# Minibinder variants against a viral Cu-Zn superoxide dismutase

The surface covered by this 80-residue helical minibinder lies on the Cu-Zn superoxide dismutase of Paramecium bursaria Chlorella virus 1. It consists mostly of two glycine-containing loop segments, with a short stretch of helix beside them. Every structure and binding outcome described here came from computation rather than experiment.

Target sequence: MTKNTSSLNVTKPVSAIAVLEGPVKGTVRFVEESSKVKISVDISGLKPNRKHGFHVHEAGDLTDGCTSACAHFNPFGTAHGGPDSKIRHVGDLGNILADKNGKAKYSFYDSMIKLRGKCNIIGRAIVVHADTDDLGLGGNAESLKTGNAGKRIGCAVIGYAKENFC

Starting binder sequence: GSPELSEAEKKRLYLWLIMKMSRRERRRLRRAARRNDRKEVEELFYRAMRRVFREAGFSDEEIRAYAAPVAEAYIKLVRQ

Structure prediction before any mutation:
């Protein structure tokens, strides 16, 4: 213990992890960095050279595969959008891009998801979709809900990472 | 302030906001747009936005900044 054992104001960044198991497999890591969350994907089994919808869904419940994760995490009741839209679901992380080998391994940032408080994504699910998220710009009702991203091809519960503890 | 909105972003917003309106509000919106009543159209979109965006941390000034261009885009659609 470096100082206060009851202190919740320790500045140590929280880390979270999701482990995808199945044909689409790998990890998604989330780390607090100042006012943003750094997201690091290391995923394989994707359709090559394609963008795949990538969202936090509200429920960390995989009892019915990825379907039981329910809808995008949307605590404010806004429209589906892209990560750069001011008006978006909190869970709207846009797309991940698979390289020629069906792999996505890189990092990016999001300013709306959190690892504590109202927009906390821990205990929820990360979901990877078969098709490209149109970022709410498709001009139909489905675009405003899901971005027309299609089937859920991989999902995992988002949990606290070991780095918080060990 | 809000970023400048593309035509696609304006369309996304008015479609979504119309889904949040009551039947009476939609009727008023359509009539006001046909009459080119920009002030009433903007006010209807502002009120619809306010019901949602206040909880998301948007100020009234930010909401009005969105409502104006959204209203203009919707009027253009209705009047073409």
């Amino acid at each position: 213990m470096t100082k206060n054992t009851s202190s919740l104001n320790v500045t140590k960044p929280v880390s979270a992890i999701a482990v995808l198991e199945g044909p689409v497999k790998g990890t998604v890591r989330f780390v607090e960095e100042s006012s943003k969350v750094k997201i690091s994907v290391d995923i394989s089994g994707l359709k090559p050279n394609r963008k795949h919808g990538f969202h936090v869904h509200e429920a960390g419940d995989l009892t019915d595969g990825c379907t039981s994760a329910c809808a995008h995490f949307n605590p404010f009741g806004t429209a589906h959008g892209g990560p750069d839209s001011k008006i978006r679901h909190v869970g709207d992380l846009g797309n991940i891009l698979a390289d020629k080998n069906g792999k996505a391994k890189y990092s990016f940032y999001d300013s709306m998801i959190k690892l504590r408080g109202k927009c906390n994504i821990i205990g929820r699910a990360i979901v990877v979709h078969a098709d490209t998220d149109d970022l709410g710009l498709g001009g139909n009702a489905e675009s405003l809900k899901t971005g027309n991203a299609g089937k859920r091809i991989g999902c995992a519960v988002i949990g606290y990472a070991k780095e918080n503890f060990c | 302030g809000s970023p400048e909105l593309s035509e696609a972003e304006k369309k996304r917003l008015y479609l979504w906001l119309i889904m949040k309106m009551s039947r009476r509000e939609r009727r008023r919106l359509r009539r006001a747009a046909r009459r080119n009543d920009r002030k009433e159209v903007e006010e209807l979109f502002y009120r619809a936005m306010r019901r949602v965006f206040r909880e998301a941390g948007f100020s009234d000034e930010e909401i009005r900044a969105y409502a104006a261009p959204v209203a203009e885009a919707y009027i253009k659609l209705v009047r073409q």

In the starting model, the binder's first helix spanned both loop segments. Its R12 hydrogen-bonded to the backbone of target H80 and I87, its E9 hydrogen-bonded to target S85, and its W16 lay against target T78, A79 and L144. Binder L13, F53 and Y66 gathered around target I87.

## S6P/I63V

The predicted effect of S6P/I63V on binding was detrimental, and the starting design was kept. Neither binder S6, in a loop, nor I63, in helix 4, had held a lasting contact with the target, yet the variant could not be placed reliably. Proline restricts the backbone and valine fills less space than isoleucine, but the contacts did not explain the loss.

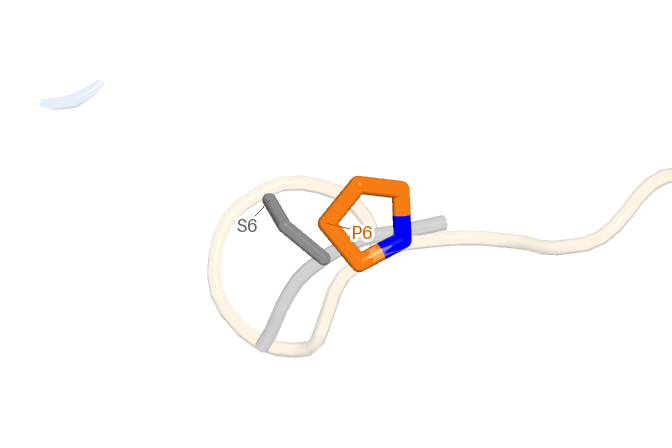
Binder S6P, with the old side chain gray and the new one orange; target residues, blue in close-ups, are too distant to appear here. Each close-up shows one of several predicted models, with close polar atoms joined by dashes; the text counts only contacts that most of the models share.

## R12D/L15I/F53S/A56I

The R12D/L15I/F53S/A56I change seemed to do little to predicted binding and was not adopted. The binder did, however, sit differently. D12 formed a salt bridge with target R50 and a hydrogen bond to T132, replacing arginine's bonds to the H80 and I87 backbone. Binder position 15 moved from target G139 to T132 and D134, while S53 and I56 made no persistent contact. The similar outcome therefore described another interface and said little about aspartate at the original site.

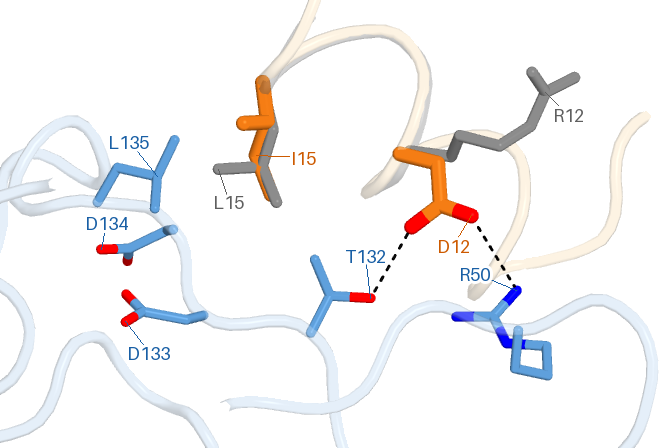
Binder R12D and L15I near target R50, T132 and D134, with the old binder superimposed on the new pose.

## L13Y/Y66Q

In variant L13Y/Y66Q, predicted target binding was greatly diminished. Binder L13 and Y66 had both rested against target I87, and without them no dependable binding position emerged. A bulkier ring at 13 and a polar amide at 66 may have spoiled the fit around that nonpolar side chain.

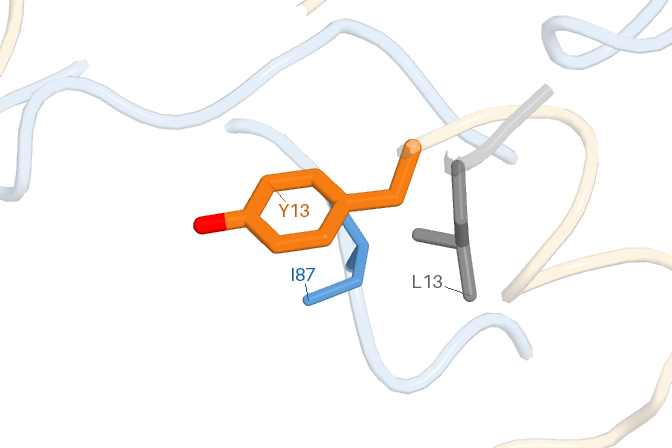
Binder L13Y beside target I87.

## R12W/E55L

The computed verdict on R12W/E55L was that binding worsened sharply. Besides its hydrogen bonds, binder R12 had lain along target G136, L137 and L144, whereas E55 only grazed target F76. The variant's placement was uncertain. Tryptophan lacks arginine's flexibility and its spread of hydrogen-bond donors, a plausible cause, although E55L may have contributed.

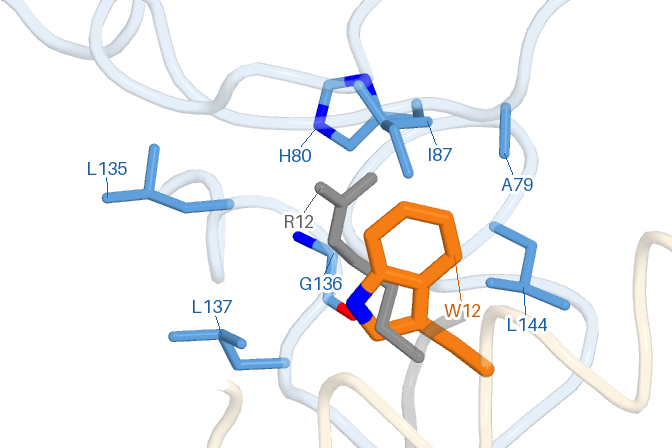
Binder R12W with target H80, I87, G136, L137 and L144.

## E9D/W16Y

The effect of E9D/W16Y on modelled binding was unfavorable. Binder E9 had reached target S85 and L137, and W16 had covered target T78, A79 and L144. No trustworthy arrangement was found for the variant. Aspartate has less reach than glutamate, and tyrosine offers a smaller ring with a polar hydroxyl, so either could have loosened the fit.

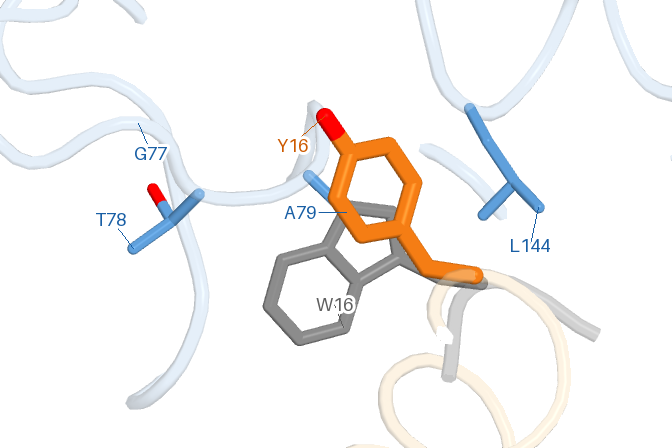
Binder W16Y with target G77, T78, A79 and L144.

## W16L/F53V

The W16L/F53V change appeared to leave predicted binding about level, and it was not carried forward. Both smaller side chains covered less: L16 retained only target A79, and V53 only target I87. Elsewhere, binder E55 gained a salt bridge with target K118, and A8 replaced E9 against target L137, while binder L13 and A56 lost their contacts. The gains may have balanced the losses.

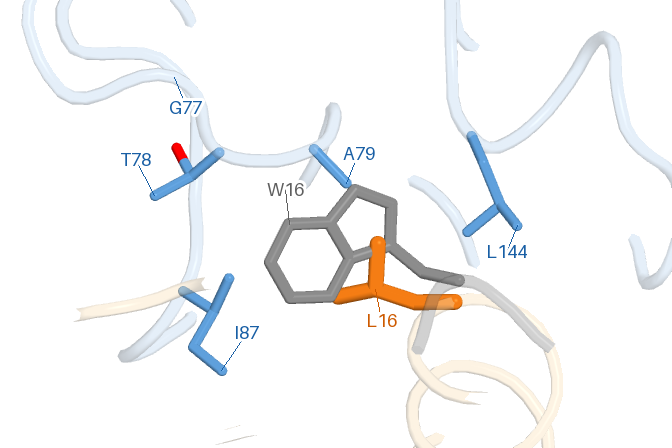
Binder W16L with target T78, A79, I87 and L144.

## R12W/A56Y

For variant R12W/A56Y, expected target binding fell steeply. Binder R12 had bonded to the target backbone and A56 had sat against target F76, but the new complex was too uncertain to interpret. Losing arginine's hydrogen bonds could account for this, as could crowding from a large ring in place of alanine.

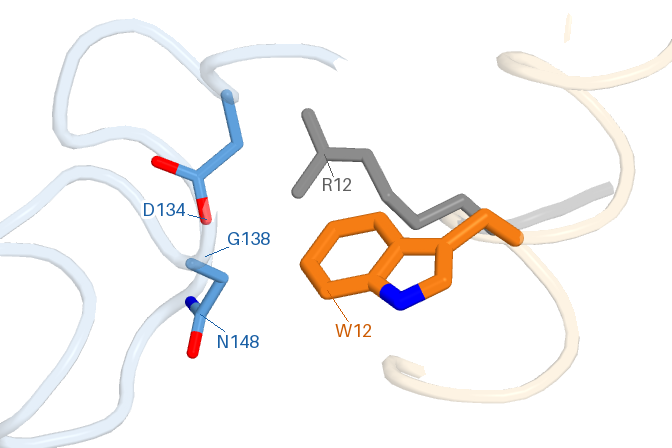
Binder R12W near target D134, G138 and N148, with the old binder superimposed on the new pose.

## S2P/P69A

The predicted verdict on S2P/P69A was slightly improved binding, making this the best design so far. Neither position engaged the target consistently, before or after. Binder P3 and L5 now leaned on target K86, and E9 hydrogen-bonded to its backbone, while binder E9, L15 and V52 lost contact with target L137, G139 and T78, respectively. Adding a proline to a loop and removing one from helix 4 may have acted indirectly, through the binder's shape.

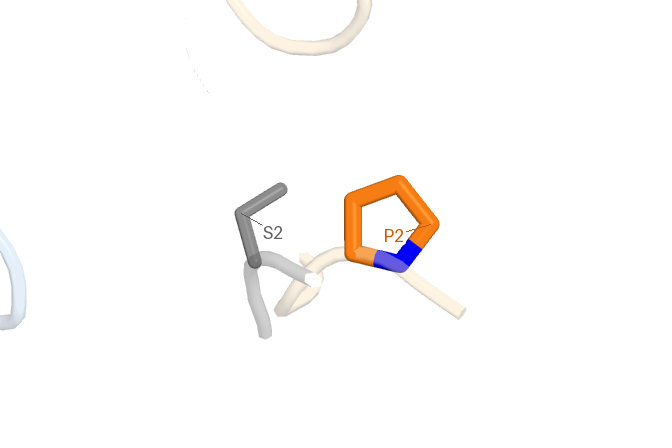
Binder S2P, with the old binder superimposed on the new pose and no target residue near enough to show.

## R12Q/L13Y/F53Y/R54F

The computed effect of R12Q/L13Y/F53Y/R54F on binding was strongly detrimental. In the best design so far, binder R12 bonded to the backbone of target H80 and I87, R54 to that of target N74 and F76, and F53 touched target T78. Binder L13 had no regular partner. The variant lacked a credible placement, possibly because both arginine side chains had supplied useful hydrogen bonds.

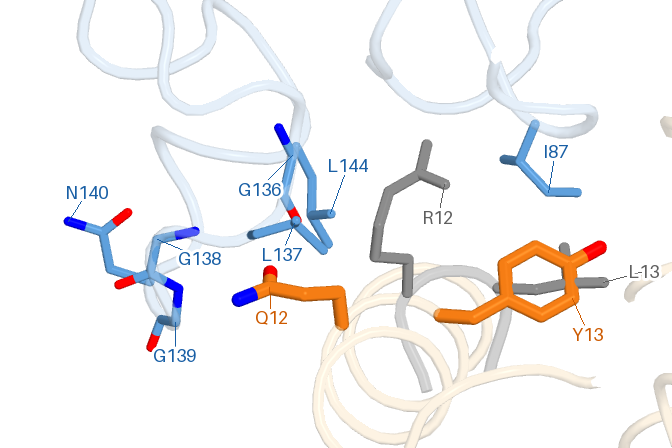
Binder R12Q and L13Y with target I87, G136, L137 and L144.

## L13M/L15M

The L13M/L15M change seemed to make little difference to modelled binding and was set aside. Binder M13 picked up target I87, and M15 spread over target G139, N140 and L144, where leucine had only brushed L144. Other contacts appeared too, but those from binder P3, L5 and E9 to target K86 vanished. Flexible, nonpolar methionine was apparently tolerated at both positions.

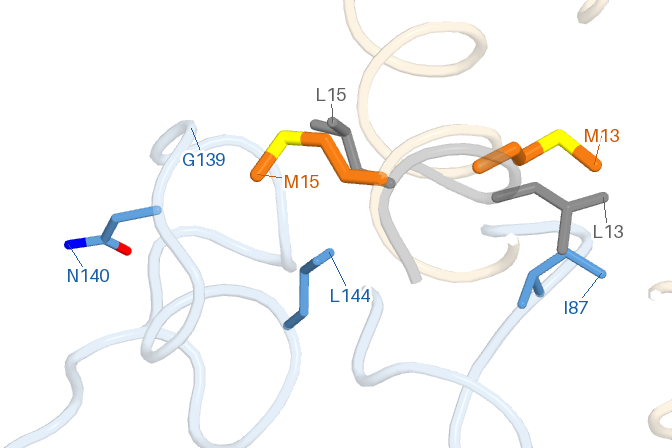
Binder L13M and L15M with target I87, G139, N140 and L144.

## L5F/I18V

In variant L5F/I18V, predicted target binding was roughly preserved, and the best design so far stood. Binder F5 met target K86 just as leucine had, and position 18 stayed out of the interface. Binder M19, E55 and F58 gained contacts with target L144, K118 and F76, respectively, while P3 and E9 let go of target K86. The exchange brought no evident net benefit.

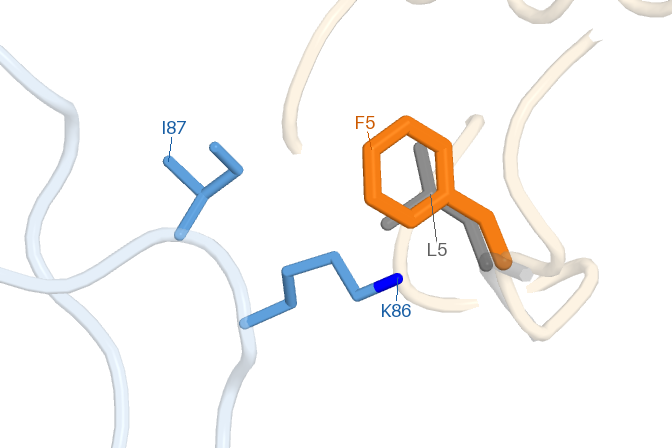
Binder L5F beside target K86 and I87.

## R12L/R54I

The modelled verdict on R12L/R54I was much worse binding. Both binder arginines had hydrogen-bonded to target backbone, R12 at H80 and I87 and R54 at N74 and F76. The variant found no well-defined position. Leucine and isoleucine side chains cannot donate hydrogen bonds, which probably made them poor partners for exposed loop backbone.

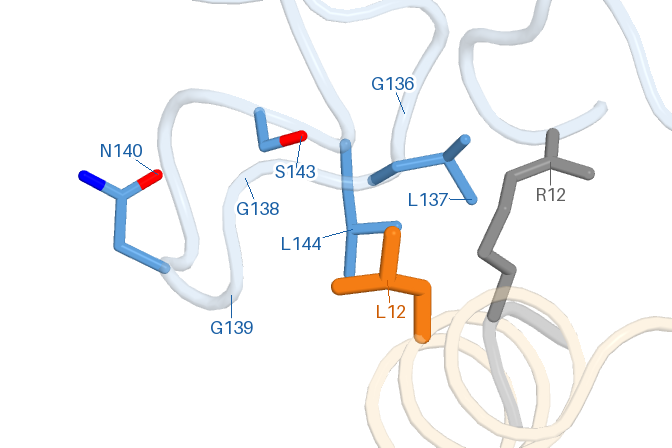
Binder R12L with target G136, L137, G139 and L144.

## V52F/E55Q

The effect of V52F/E55Q on predicted binding was negative. Binder F52 pressed against target G77, which valine had only skimmed. Q55 contacted target F76 and bonded to its backbone, but E55's salt bridge with target K118 was gone. Binder P3, L5 and E9 also released target K86. These losses may have outweighed new contacts from binder L15, F53 and Y66.

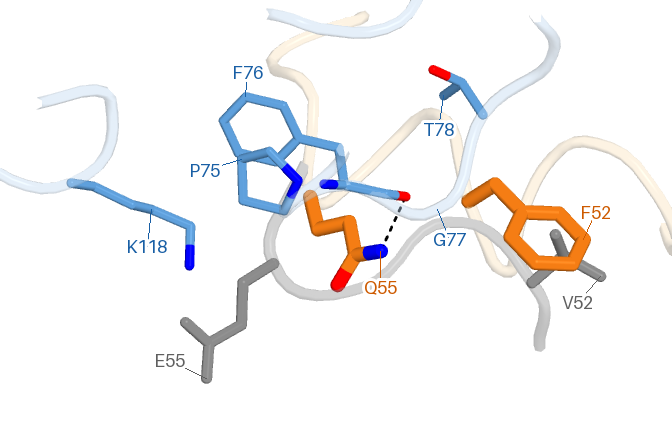
Binder V52F and E55Q with target F76, G77, T78 and K118.

## P2A/F53L

The P2A/F53L change seemed to help predicted binding greatly, and the variant became the best design so far. Binder position 2 remained without a target partner, while L53 settled against target I87, where F53 had contacted T78. Binder W16 also reached I87, L15 regained target G139, and E9 bonded to target S85 again, as the contacts of P3, L5 and E9 with target K86 disappeared. Leucine may have let the binder fit more snugly around I87, though it was not tested alone.

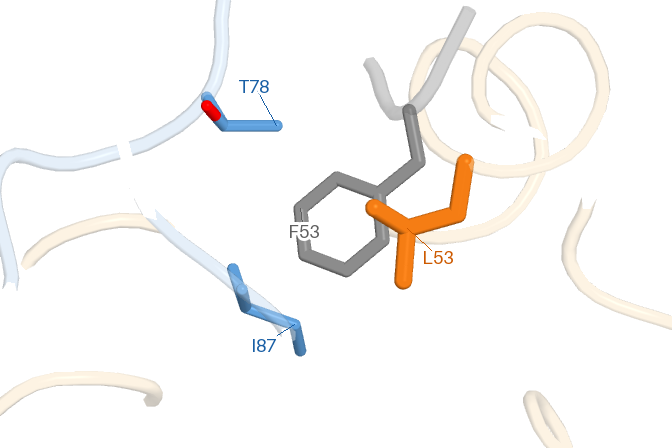
Binder F53L with target T78 and I87, with the old binder superimposed on the new pose.

## W16Y/E55R

With W16Y/E55R, computed target binding was far weaker. Binder Y16 kept target T78 and A79, touched L144 and added a hydrogen bond to the G77 backbone, but lost tryptophan's contact with I87. Position 55 only brushed target F76 in either form. The smaller ring or the charge reversal could have been responsible, and the added hydrogen bond evidently did not compensate.

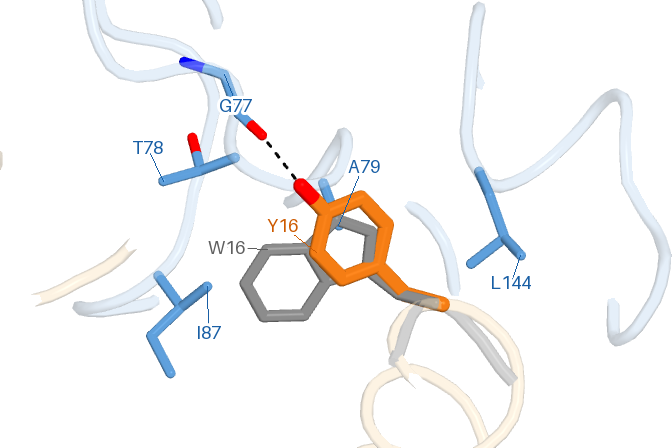
Binder W16Y with target G77, T78, A79, I87 and L144.

## E9D/R12K/W16L/E55R

The verdict on E9D/R12K/W16L/E55R was a large drop in predicted binding. The replacements affected binder E9's bond to target S85, R12's backbone bonds and W16's cover of target T78, A79 and I87, and no reliable complex remained. Lysine keeps the positive charge but lacks arginine's flat guanidinium group. That may have mattered, although the other replacements obscured its share.

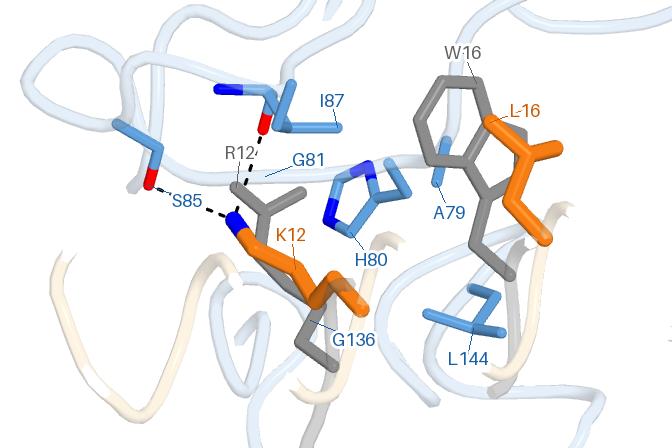
Binder R12K and W16L with target A79, H80, S85, I87 and L144.

## A2P/L5V/E25N/A73G

The expected effect of A2P/L5V/E25N/A73G on binding was slightly favorable, and all four replacements entered the best design so far. None of these positions held a stable target contact before or after, and binder E9 lost its bond to target S85, so the contacts offered no explanation. Proline's return to position 2 without a net penalty hinted that alanine had not been essential to the earlier gain.

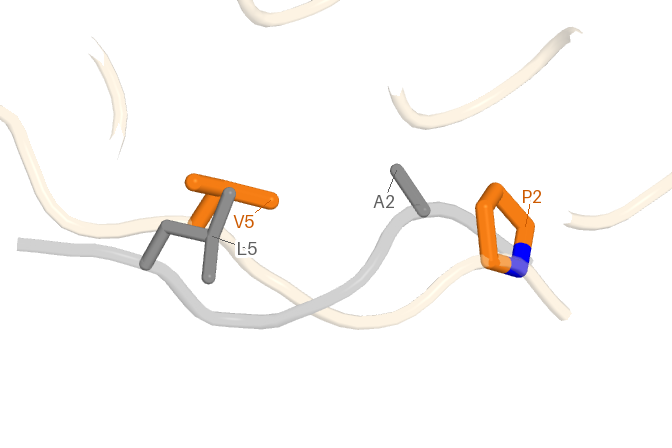
Binder A2P and L5V, with no target residue near enough to show.

## W16Y/V52M/F58D/Y66W

The W16Y/V52M/F58D/Y66W change appeared to hurt predicted binding badly. Binder W16, F58 and Y66 had all bordered target I87, and V52 had touched target T78. The variant could not be positioned with any certainty. Putting a charge into this largely nonpolar cluster while resizing its other members probably disrupted the fit.

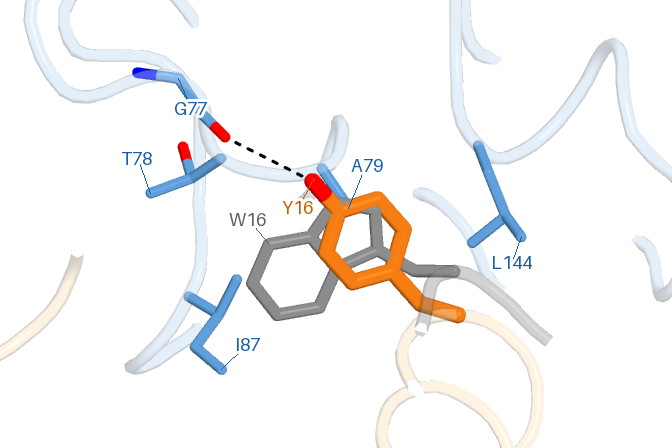
Binder W16Y near target T78, A79, I87 and L144.

## R12N/F58S

In variant R12N/F58S, modelled target binding was severely diminished. Binder R12 had bonded to the backbone of target H80 and I87, and F58 had covered target K86 and I87. No convincing placement survived. Asparagine was likely too short to stand in for arginine, and serine offered little of phenylalanine's nonpolar surface.

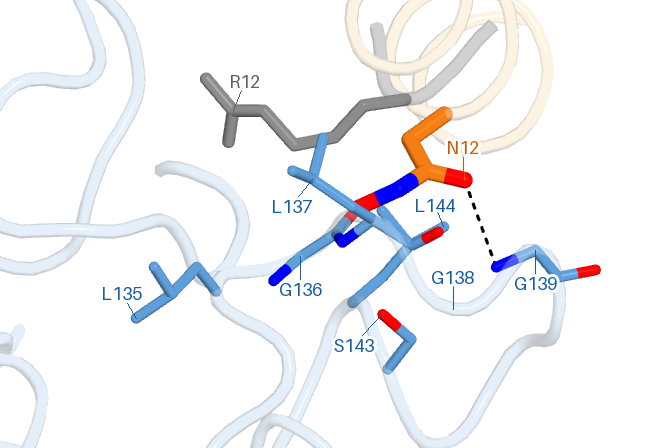
Binder R12N with target L135, G136, L137 and L144.

## The resulting design

The best design overall came from the A2P/L5V/E25N/A73G variant. It differed from the start by S2P/L5V/E25N/F53L/P69A/A73G, was predicted to bind far better, and had a confidently modelled interface.

Final binder sequence: GPPEVSEAEKKRLYLWLIMKMSRRNRRRLRRAARRNDRKEVEELFYRAMRRVLREAGFSDEEIRAYAAAVAEGYIKLVRQ

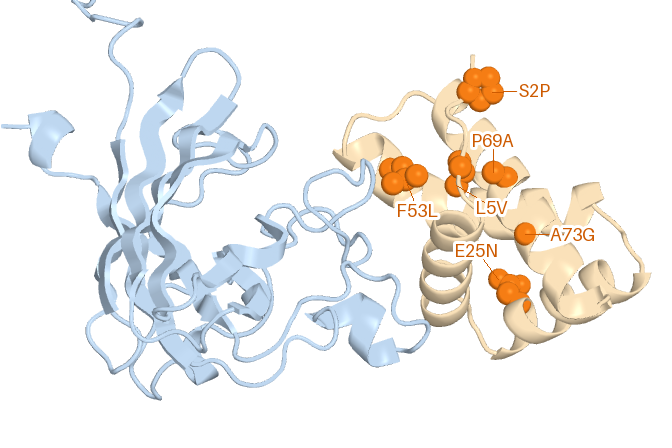
The whole final complex, with the target pale blue, the binder pale orange and side chains that differ from the start as orange spheres.

## What the predictions favored

The predictions favored arginine at binder position 12, bonding to the backbone of target H80 and I87 and lying along G136 and L137. Variants with tryptophan, glutamine, leucine, lysine or asparagine there all fared far worse, and the aspartate variant held level in a different pose. Every variant combined replacements, so these preferences are inferences.

They also favored a nonpolar cluster around target I87, formed by binder L13, W16, L53, F58 and Y66. Leucine at 53 accompanied the largest gain, and tryptophan at 16 also reached target T78, A79 and L144. At the rim, binder L15, M19, V52 and A56 supplied nonpolar contacts with target G139, A141, T78 and F76, respectively. Methionines at 13 and 15 were tolerated, as was W16L paired with F53V.

Besides replacing R12, the choices to avoid were tyrosine at binder 13 or 16, small polar or acidic residues at 58, and larger side chains at 52, each of which appeared only in variants with weaker predicted binding. Extra contacts alone were a poor guide: the predictions favored keeping the arginine's backbone bonds together with a close nonpolar fit around target I87.